A binder at this site on a DUF1488 family protein from Noviherbaspirillum faces a mixed chemical problem. Hydrophobic side chains on helices and a loop lie among polar and charged ones, and the binder must cover the former while leaving the latter a partner or access to water. The binder here is a nanobody, and numbering runs sequentially along each chain, not by an antibody scheme. Nothing is assayed: every structure and every effect on binding is a model's prediction.

Target sequence: MGKIVLEPGLTEQGVRFSVEVDAVERECLILKSALAHLCKLQGFTMDFMNTYRACEARIHSVARRLAAAGNQDTPLVLSTACFN

Starting nanobody: QVQLAESGGGLVQAGGSLRLSCAASGRTSSLVTMGWFRQAPGKERDFVAGILLKYGPTYYADSVKGRFTITRDNYKNTLYLQMDSLKPEDTAVYYCKGIYIREDNGELSLVWGQGTLVTVSS

A model of the two together, with the target as the first chain:
């Protein structure tokens, strides 16, 4: 198998996931602090994975924009500052 | 972008049942989460029940678990709250809330309905 499909997964630091940018898969990490920030909009408590799932489209959009702006870190880290 | 309208509130005796409806209109495909909140006189608006629309997980405040059920009819873009075994302490204005992705900037935003009054008499 030449392809690996990464499912989003919880780690000690946050949720690890991937996005495709210009036919290249980029490994990303959204920090627990950023997920907690996003969770406040929901108005009720969700675990980190369900917060990621609720906000997945927004999180992916931010990751793609960071990658397009030239961020080459591995993993591409999304902090609370990315979500204002 | 998204509008919400609640209905189904009214007066009911303790132990009775009601079903609330929240009709969503506009850019409903942009909704990611919906839920019910309630506000009793003199109190803050408290969470009752919520649902992640794409994935389906539901969430309940401890005070309503086992008595209330949140469901959604995707064809009608309508959220329901089935309330059974009602108690006088469930008396409140019930609000529907939605979280959606704005088309213009991709940000998450919230929307509230106008509320529907539920009165549970002893």
């Amino acid at each position: 198998m030449g392809k690996i499909v990464l499912e989003p997964g919880l780690t000690e630091q946050g949720v690890r996931f991937s996005v495709e940018v210009d036919a290249v898969e980029r490994e990303c990490l959204i920090l627990k602090s950023a997920l907690a920030h996003l969770c406040k909009l929901q108005g009720f408590t969700m675990d980190f994975m369900n917060t990621y799932r609720a906000c997945e489209a927004r999180i992916h959009s931010v990751a793609r924009r960071l990658a397009a702006a030239g961020n080459q870190d591995t993993p591409l880290v999304l902090s609370t500052a990315c979500f204002n | 972008q998204v509008q919400l309208a609640e209905s189904g509130g009214g007066l009911v005796q303790a132990g009775g049942s009601l079903r609330l409806s929240c009709a969503a209109s506009g850019r409903t495909s942009s909704l990611v989460t919906m839920g019910w909140f309630r506000q009793a006189p003199g109190k803050e608006r408290d969470f009752v029940a919520g649902i992640l629309l794409k994935y389906g997980p539901t969430y309940y405040a401890d005070s309503v678990k086992g008595r209330f059920t949140i469901t959604r009819d995707n064809y009608k873009n309508t959220l329901y709250l089935q309330m059974d075994s009602l108690k006088p302490e469930d008396t409140a204005v019930y609000y529907c809330k939605g979280i959606y992705i704005r088309e213009d900037n991709g940000e998450l935003s919230l929307v509230w309905g106008q509320g529907t009054l539920v009165t549970v008499s002893s």

At the start, the binder's CDR2 loop lies against target Met46, Asn50 and Ala54, while CDR3 covers target Leu41, Gln42, Cys55 and Arg58. Thr33 in CDR1 hydrogen-bonds to target Gln42, and framework residues Phe37 and Phe47 meet the target's loop at Gly43 and Phe44. Each variant is made from, and compared with, the best design so far.

Do Gly50Asn, Tyr55Lys and Gly106Val weaken the interaction between binder and target?

Result: Yes, they greatly weaken the predicted interaction. Beforehand, binder Gly50 grazes target Phe44, Tyr55 meets target Arg53 and Glu56, and the Gly106 backbone hydrogen-bonds to target Arg58. Replacing glycines may crowd the interface, but the variant has no reliable pose, so the cause stays open.

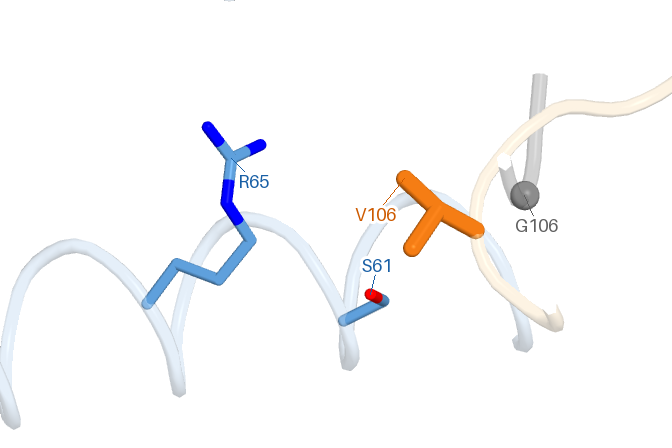
Gly106Val is shown with target Ser61 and Arg65, with the old side chain gray, the new one orange and target residues blue, as in all close-ups. Throughout, dashed lines are the polar contacts of just the one model drawn; the text counts only contacts that most of the models share.

Up, down or flat: binding after Gly50Met, Tyr55His and Glu107Asn?

Result: Far down, by prediction. The edits enlarge binder position 50, replace the tyrosine that hydrogen-bonds to target Glu56, and remove the CDR3 charge that pairs with target Arg58. Any of these could matter, and the model cannot place the variant with confidence.

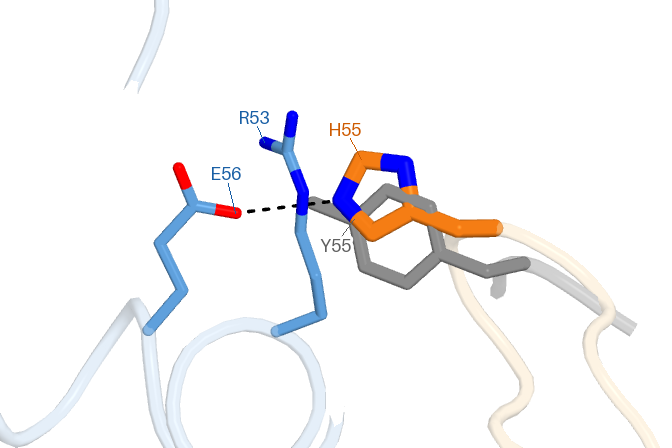
Tyr55His is shown with target Arg53 and Glu56.

Do Leu52Ile, Tyr59Trp and Leu108Val undermine what the best design so far does well?

Result: Yes, they severely undermine modelled binding. All three original residues pack against the target, and Tyr59 in CDR2 also hydrogen-bonds to target Asn50. Tryptophan is bulkier and lacks that hydroxyl, while valine shortens CDR3's reach toward target Leu41, Cys55 and Arg58. No dependable pose emerges to separate these effects.

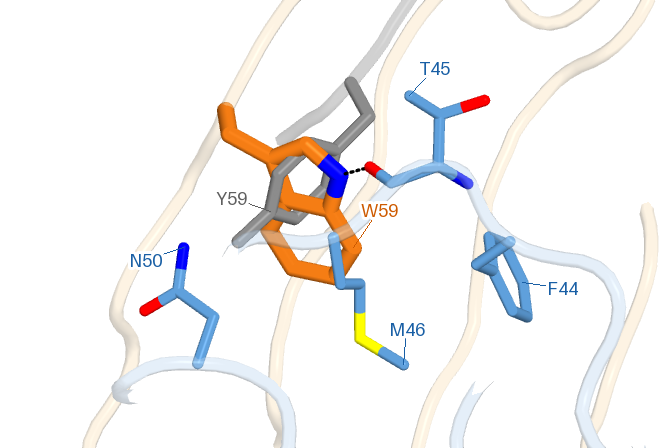
Tyr59Trp is shown with target Phe44, Thr45, Met46 and Asn50.

Might Val32Phe, Lys97Tyr and Glu107Gln make this a weaker binder?

Result: Yes, a much weaker binder is predicted. Lys97 in CDR3 donates hydrogen bonds to the backbone of target Leu41 and Gln42, which a rigid tyrosine may be unable to copy. The variant also loses the charge facing target Arg58 and adds bulk near target Ala54. Its pose is uncertain, so blame cannot be assigned.

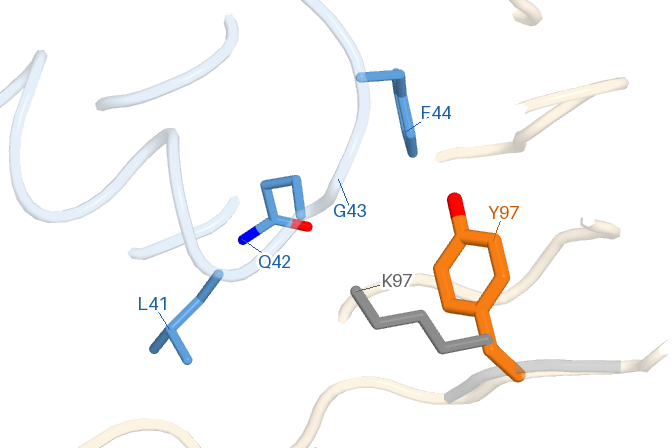
Lys97Tyr is shown with target Leu41, Gln42, Gly43 and Phe44, with the variant laid onto the earlier design's pose.

Is Leu52Ile alone likely to harm binding?

Result: No, it is predicted to be beneficial, and it is carried forward. In this CDR2 position, isoleucine touches target Met46, Asn50 and Ala54, just as leucine does, so the contacts do not explain the gain. Branching closer to the backbone may fit more snugly. The earlier loss with this edit therefore probably involves Tyr59Trp, Leu108Val or both.

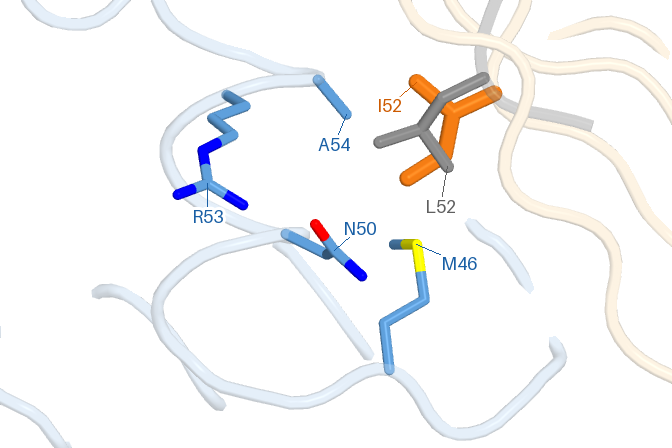
Leu52Ile is shown with target Met46, Asn50, Arg53 and Ala54.

Do Ile99Val and Leu110Ile weaken the interaction?

Result: No, the computed interaction tightens, and both CDR3 edits are kept. Val99 retains the contacts with target Leu41 and Gln42, while Ile110 rests against that same Leu41, which Leu110 only brushes. Binder Thr33 also gains contact with target Phe44. The pair may let the surfaces settle closer, though neither edit is tested alone.

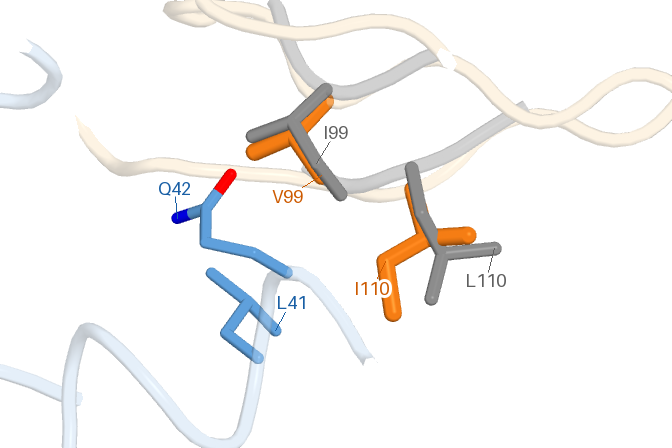
Ile99Val and Leu110Ile are shown with target Leu41 and Gln42.

Up, down or flat: binding after Val32Thr and Thr33Ser?

Result: Sharply down in the model. Binder Val32 by now sits against target Ala54, and the more polar threonine hardly touches it. Ser33 keeps the hydrogen bond to target Gln42 but, lacking threonine's methyl group, loses target Phe44. This suggests that CDR1 contributes small nonpolar contacts as well as a hydrogen bond.

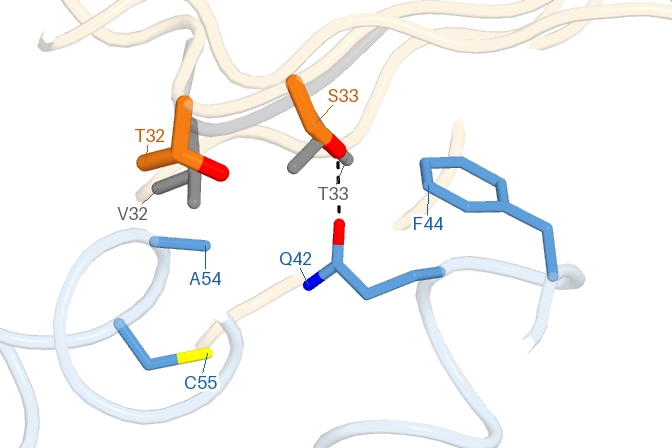
Thr33Ser and Val32Thr are shown with target Gln42, Phe44, Ala54 and Cys55.

Do Val32Phe and Glu107Gly undermine the best design so far?

Result: Yes, predicted binding suffers greatly. A phenyl ring may be too large for the place beside target Ala54. Glycine removes a side chain that at this stage lies against target Arg58 and hydrogen-bonds to target Asn84, and it may loosen CDR3. Without a trustworthy pose, both explanations remain guesses.

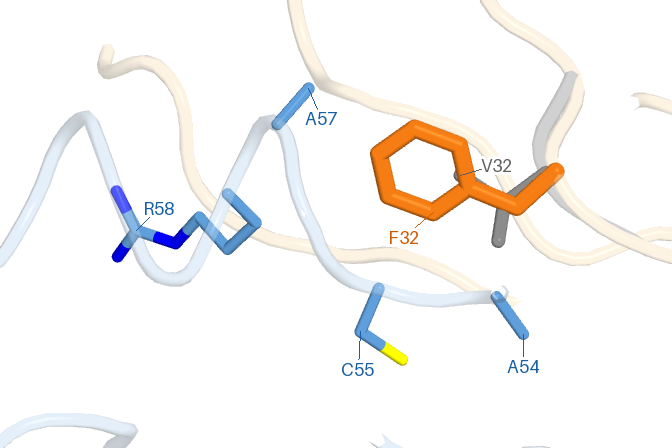
Val32Phe is shown with target Ala54, Cys55, Ala57 and Arg58.

Would Ile52Leu and Val99Asn make this a weaker binder?

Result: Yes, far weaker by prediction, with no clear pose. The first edit reverses an earlier gain. The second puts a polar amide where valine meets target Leu41 and Gln42, and burying an amide is costly unless it finds hydrogen-bond partners. Both may contribute.

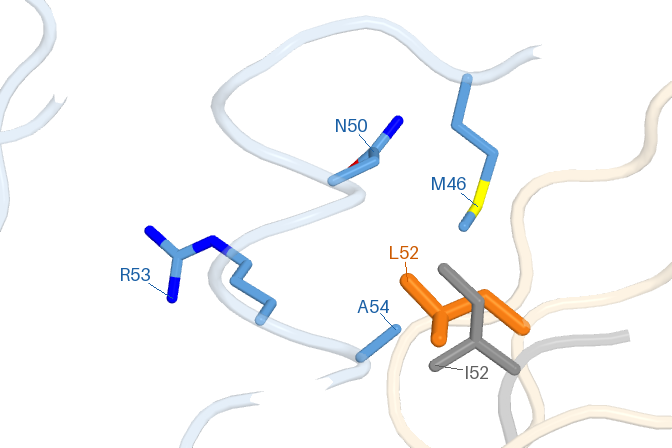
Ile52Leu is shown with target Met46, Asn50, Arg53 and Ala54.

Are Tyr59Thr and Val99Thr likely to harm binding?

Result: Yes, they are expected to be very harmful. Binder Thr59 still touches target Phe44 but loses tyrosine's contact with Met46 and its hydrogen bond to Asn50. Binder Thr99 gains a hydrogen bond to target Gln42 yet loses Leu41, and binder Glu107 no longer rests on target Arg58. The new bond apparently cannot repay these losses.

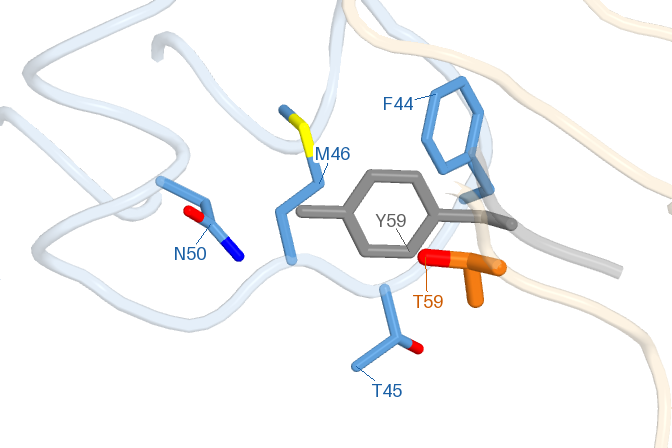
Tyr59Thr is shown with target Phe44, Thr45, Met46 and Asn50.

Does Ile52Ala weaken the interaction?

Result: Yes, the modelled interaction is far weaker. The binder shifts, taking position 52 away from target Met46, Asn50 and Ala54 to a faint contact with Leu66 and Ala69. Binder Thr33 loses target Phe44, and binder Val99 and Ile110 lose target Leu41. Such distant effects from a single edit suggest that Ile52 anchors the pose.

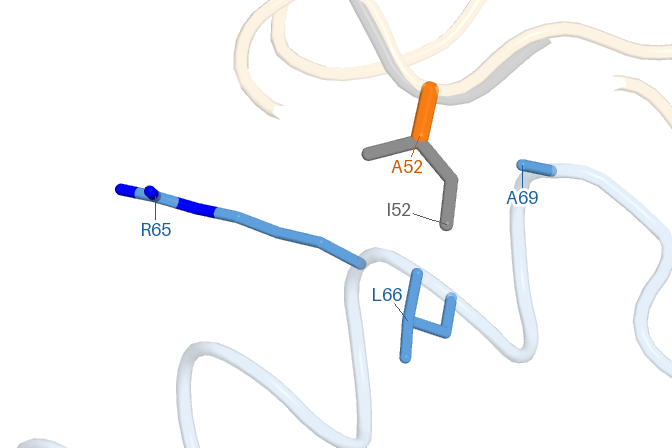
Ile52Ala is shown with target Arg65, Leu66 and Ala69, with the old binder laid onto the new pose.

Up, down or flat: binding after Ile52Val, Tyr55Glu and Glu107Asp?

Result: Down, the model predicts. The shorter Val52 keeps target Ala54 but loses Met46 and Asn50. Binder Glu55 finds no stable partner, perhaps because target Glu56 repels it. Binder Asp107 forms a salt bridge with target Arg58, which seems insufficient to compensate.

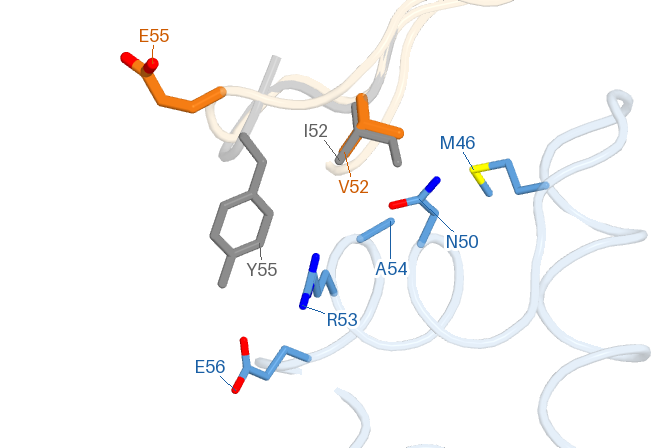
Ile52Val and Tyr55Glu are shown with target Met46, Asn50, Arg53, Ala54 and Glu56.

Does Gly106Met undermine what the best design so far does well?

Result: No, predicted binding keeps pace, though this variant is not adopted. Methionine gives CDR3 a contact with target Ser61, while the backbone hydrogen bond to target Arg58 disappears. The two changes may roughly cancel.

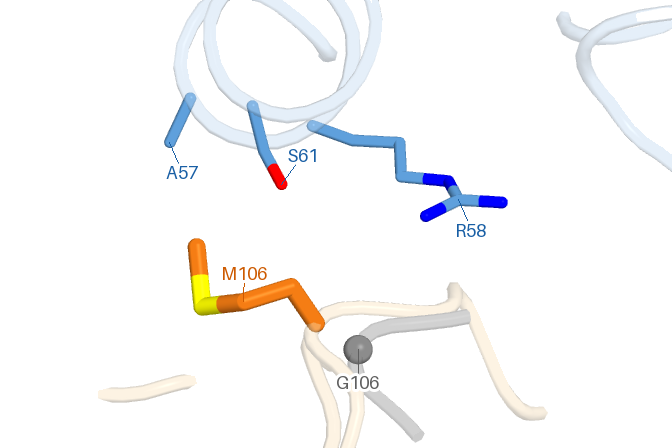
Gly106Met is shown with target Ala57, Arg58 and Ser61.

Might Tyr55Phe, Ile101Leu and Gly106Met make this a weaker binder?

Result: Not weaker; it is in fact predicted to be stronger, and all three edits are carried forward. Leu101 in CDR3 lies against target Arg58, which isoleucine only skims. Met106 reaches target Ser61, this time with its backbone bond to Arg58 intact. Phe55 gives up tyrosine's contacts with target Arg53 and Glu56, so these appear dispensable here. Better packing around target Arg58 is a plausible cause, but no single edit can take the credit.

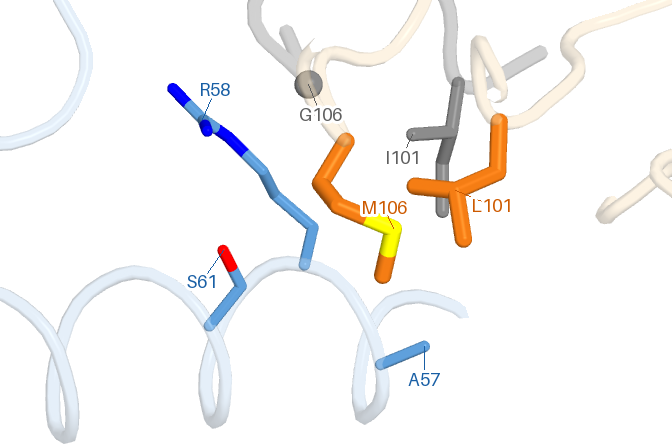
Gly106Met and Ile101Leu are shown with target Ala57, Arg58 and Ser61.

Are Ile51Tyr and Ile52Asp likely to harm binding?

Result: Yes, the predicted harm is large, and the pose becomes unreliable. Aspartate brings a charge to the place where isoleucine covers target Met46 and Ala54, probably at a high cost in shedding water. Binder Ile51 scarcely meets target Phe44, but a tyrosine there could also disturb CDR2.

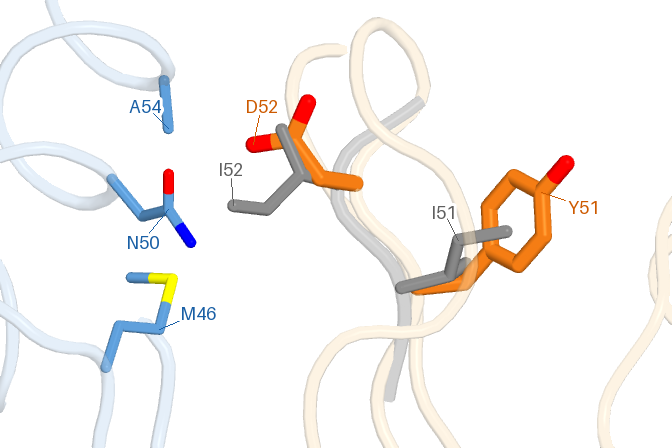
Ile52Asp and Ile51Tyr are shown with target Met46, Asn50 and Ala54, with the variant laid onto the earlier design's pose.

Do Val32Leu and Leu108Phe weaken the interaction?

Result: Yes, they weaken the computed interaction. Binder Phe108 keeps target Leu41, Cys55 and Arg58 and adds Leu38. However, binder Leu32 loses close contact with target Ala54, and binder Glu107 comes off target Arg58. Larger side chains may reach more residues while spoiling the fit nearby.

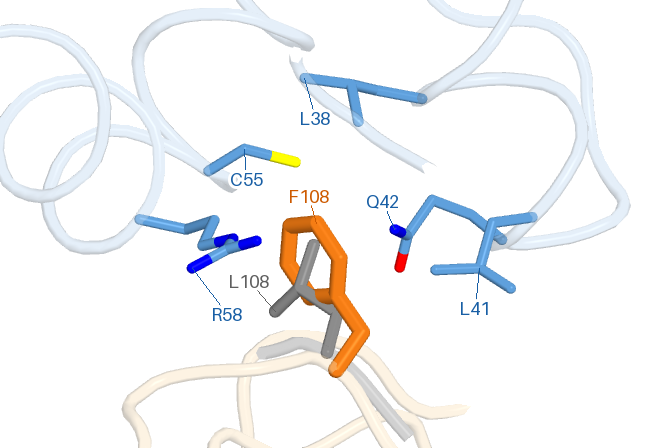
Leu108Phe is shown with target Leu38, Leu41, Gln42, Cys55 and Arg58.

Up, down or flat: binding after Gly50Met alone?

Result: Steeply down, as computed. Methionine presses against target Phe44, which glycine only grazes, and binder Thr33 loses its own contact with that ring. Glycine probably leaves room for the target's loop, which would also fit the losses in the earlier variants containing Gly50Asn or Gly50Met.

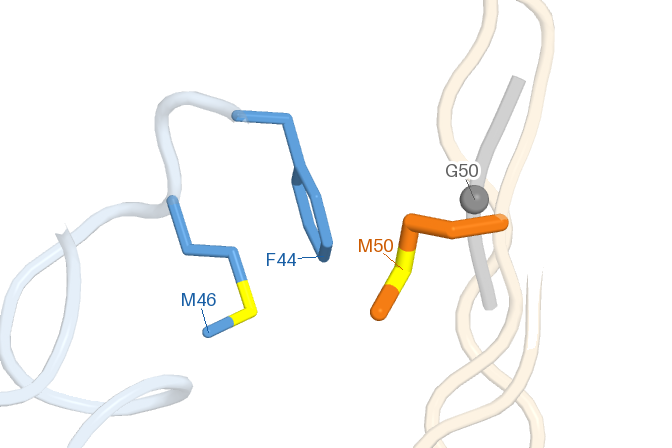
Gly50Met is shown with target Phe44 and Met46.

The best design overall carries Leu52Ile, Tyr55Phe, Ile99Val, Ile101Leu, Gly106Met and Leu110Ile. It is predicted to bind far better than the starting nanobody, and its interface is modelled with confidence.

Final nanobody: QVQLAESGGGLVQAGGSLRLSCAASGRTSSLVTMGWFRQAPGKERDFVAGIILKFGPTYYADSVKGRFTITRDNYKNTLYLQMDSLKPEDTAVYYCKGVYLREDNMELSIVWGQGTLVTVSS

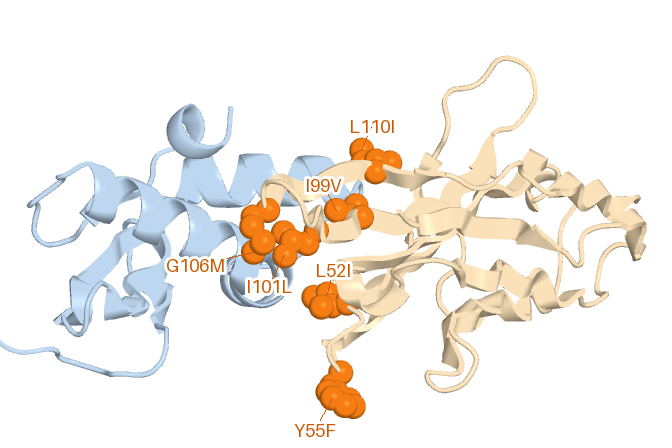
The whole final complex is shown with the target pale blue, the binder pale orange and the side chains that differ from the start as orange spheres.

Against this target, the predictions favor closely fitted nonpolar side chains supported by hydrogen bonds. In CDR2, they favor isoleucine at 52 against target Met46, Asn50 and Ala54, tyrosine at 59 to span target Phe44 and Met46 and bond to Asn50, and glycine at 50. In CDR1, Val32 suits target Ala54, and Thr33 serves both target Gln42 and Phe44. Framework Phe37 and Phe47, never edited, complete the cover of the target's loop.

In CDR3, the favored design surrounds target Leu41 with aliphatic Val99, Leu108 and Ile110, while Lys97 bonds to the target's backbone. Binder Leu101, Glu107, Leu108 and the Met106 backbone gather around target Arg58. Binder position 55 needs no steady contact in this design, where binder Lys54 forms a salt bridge with target Glu56.

The predictions argue most directly against shrinking binder position 52 or filling the space at 50. With less certainty, because the edits come in groups, they also disfavor charge at 52, polar side chains at 32 and 99, extra bulk at 32 and 108, and replacing Thr33, Tyr59 or Lys97. They favor an added contact when the packing around it survives.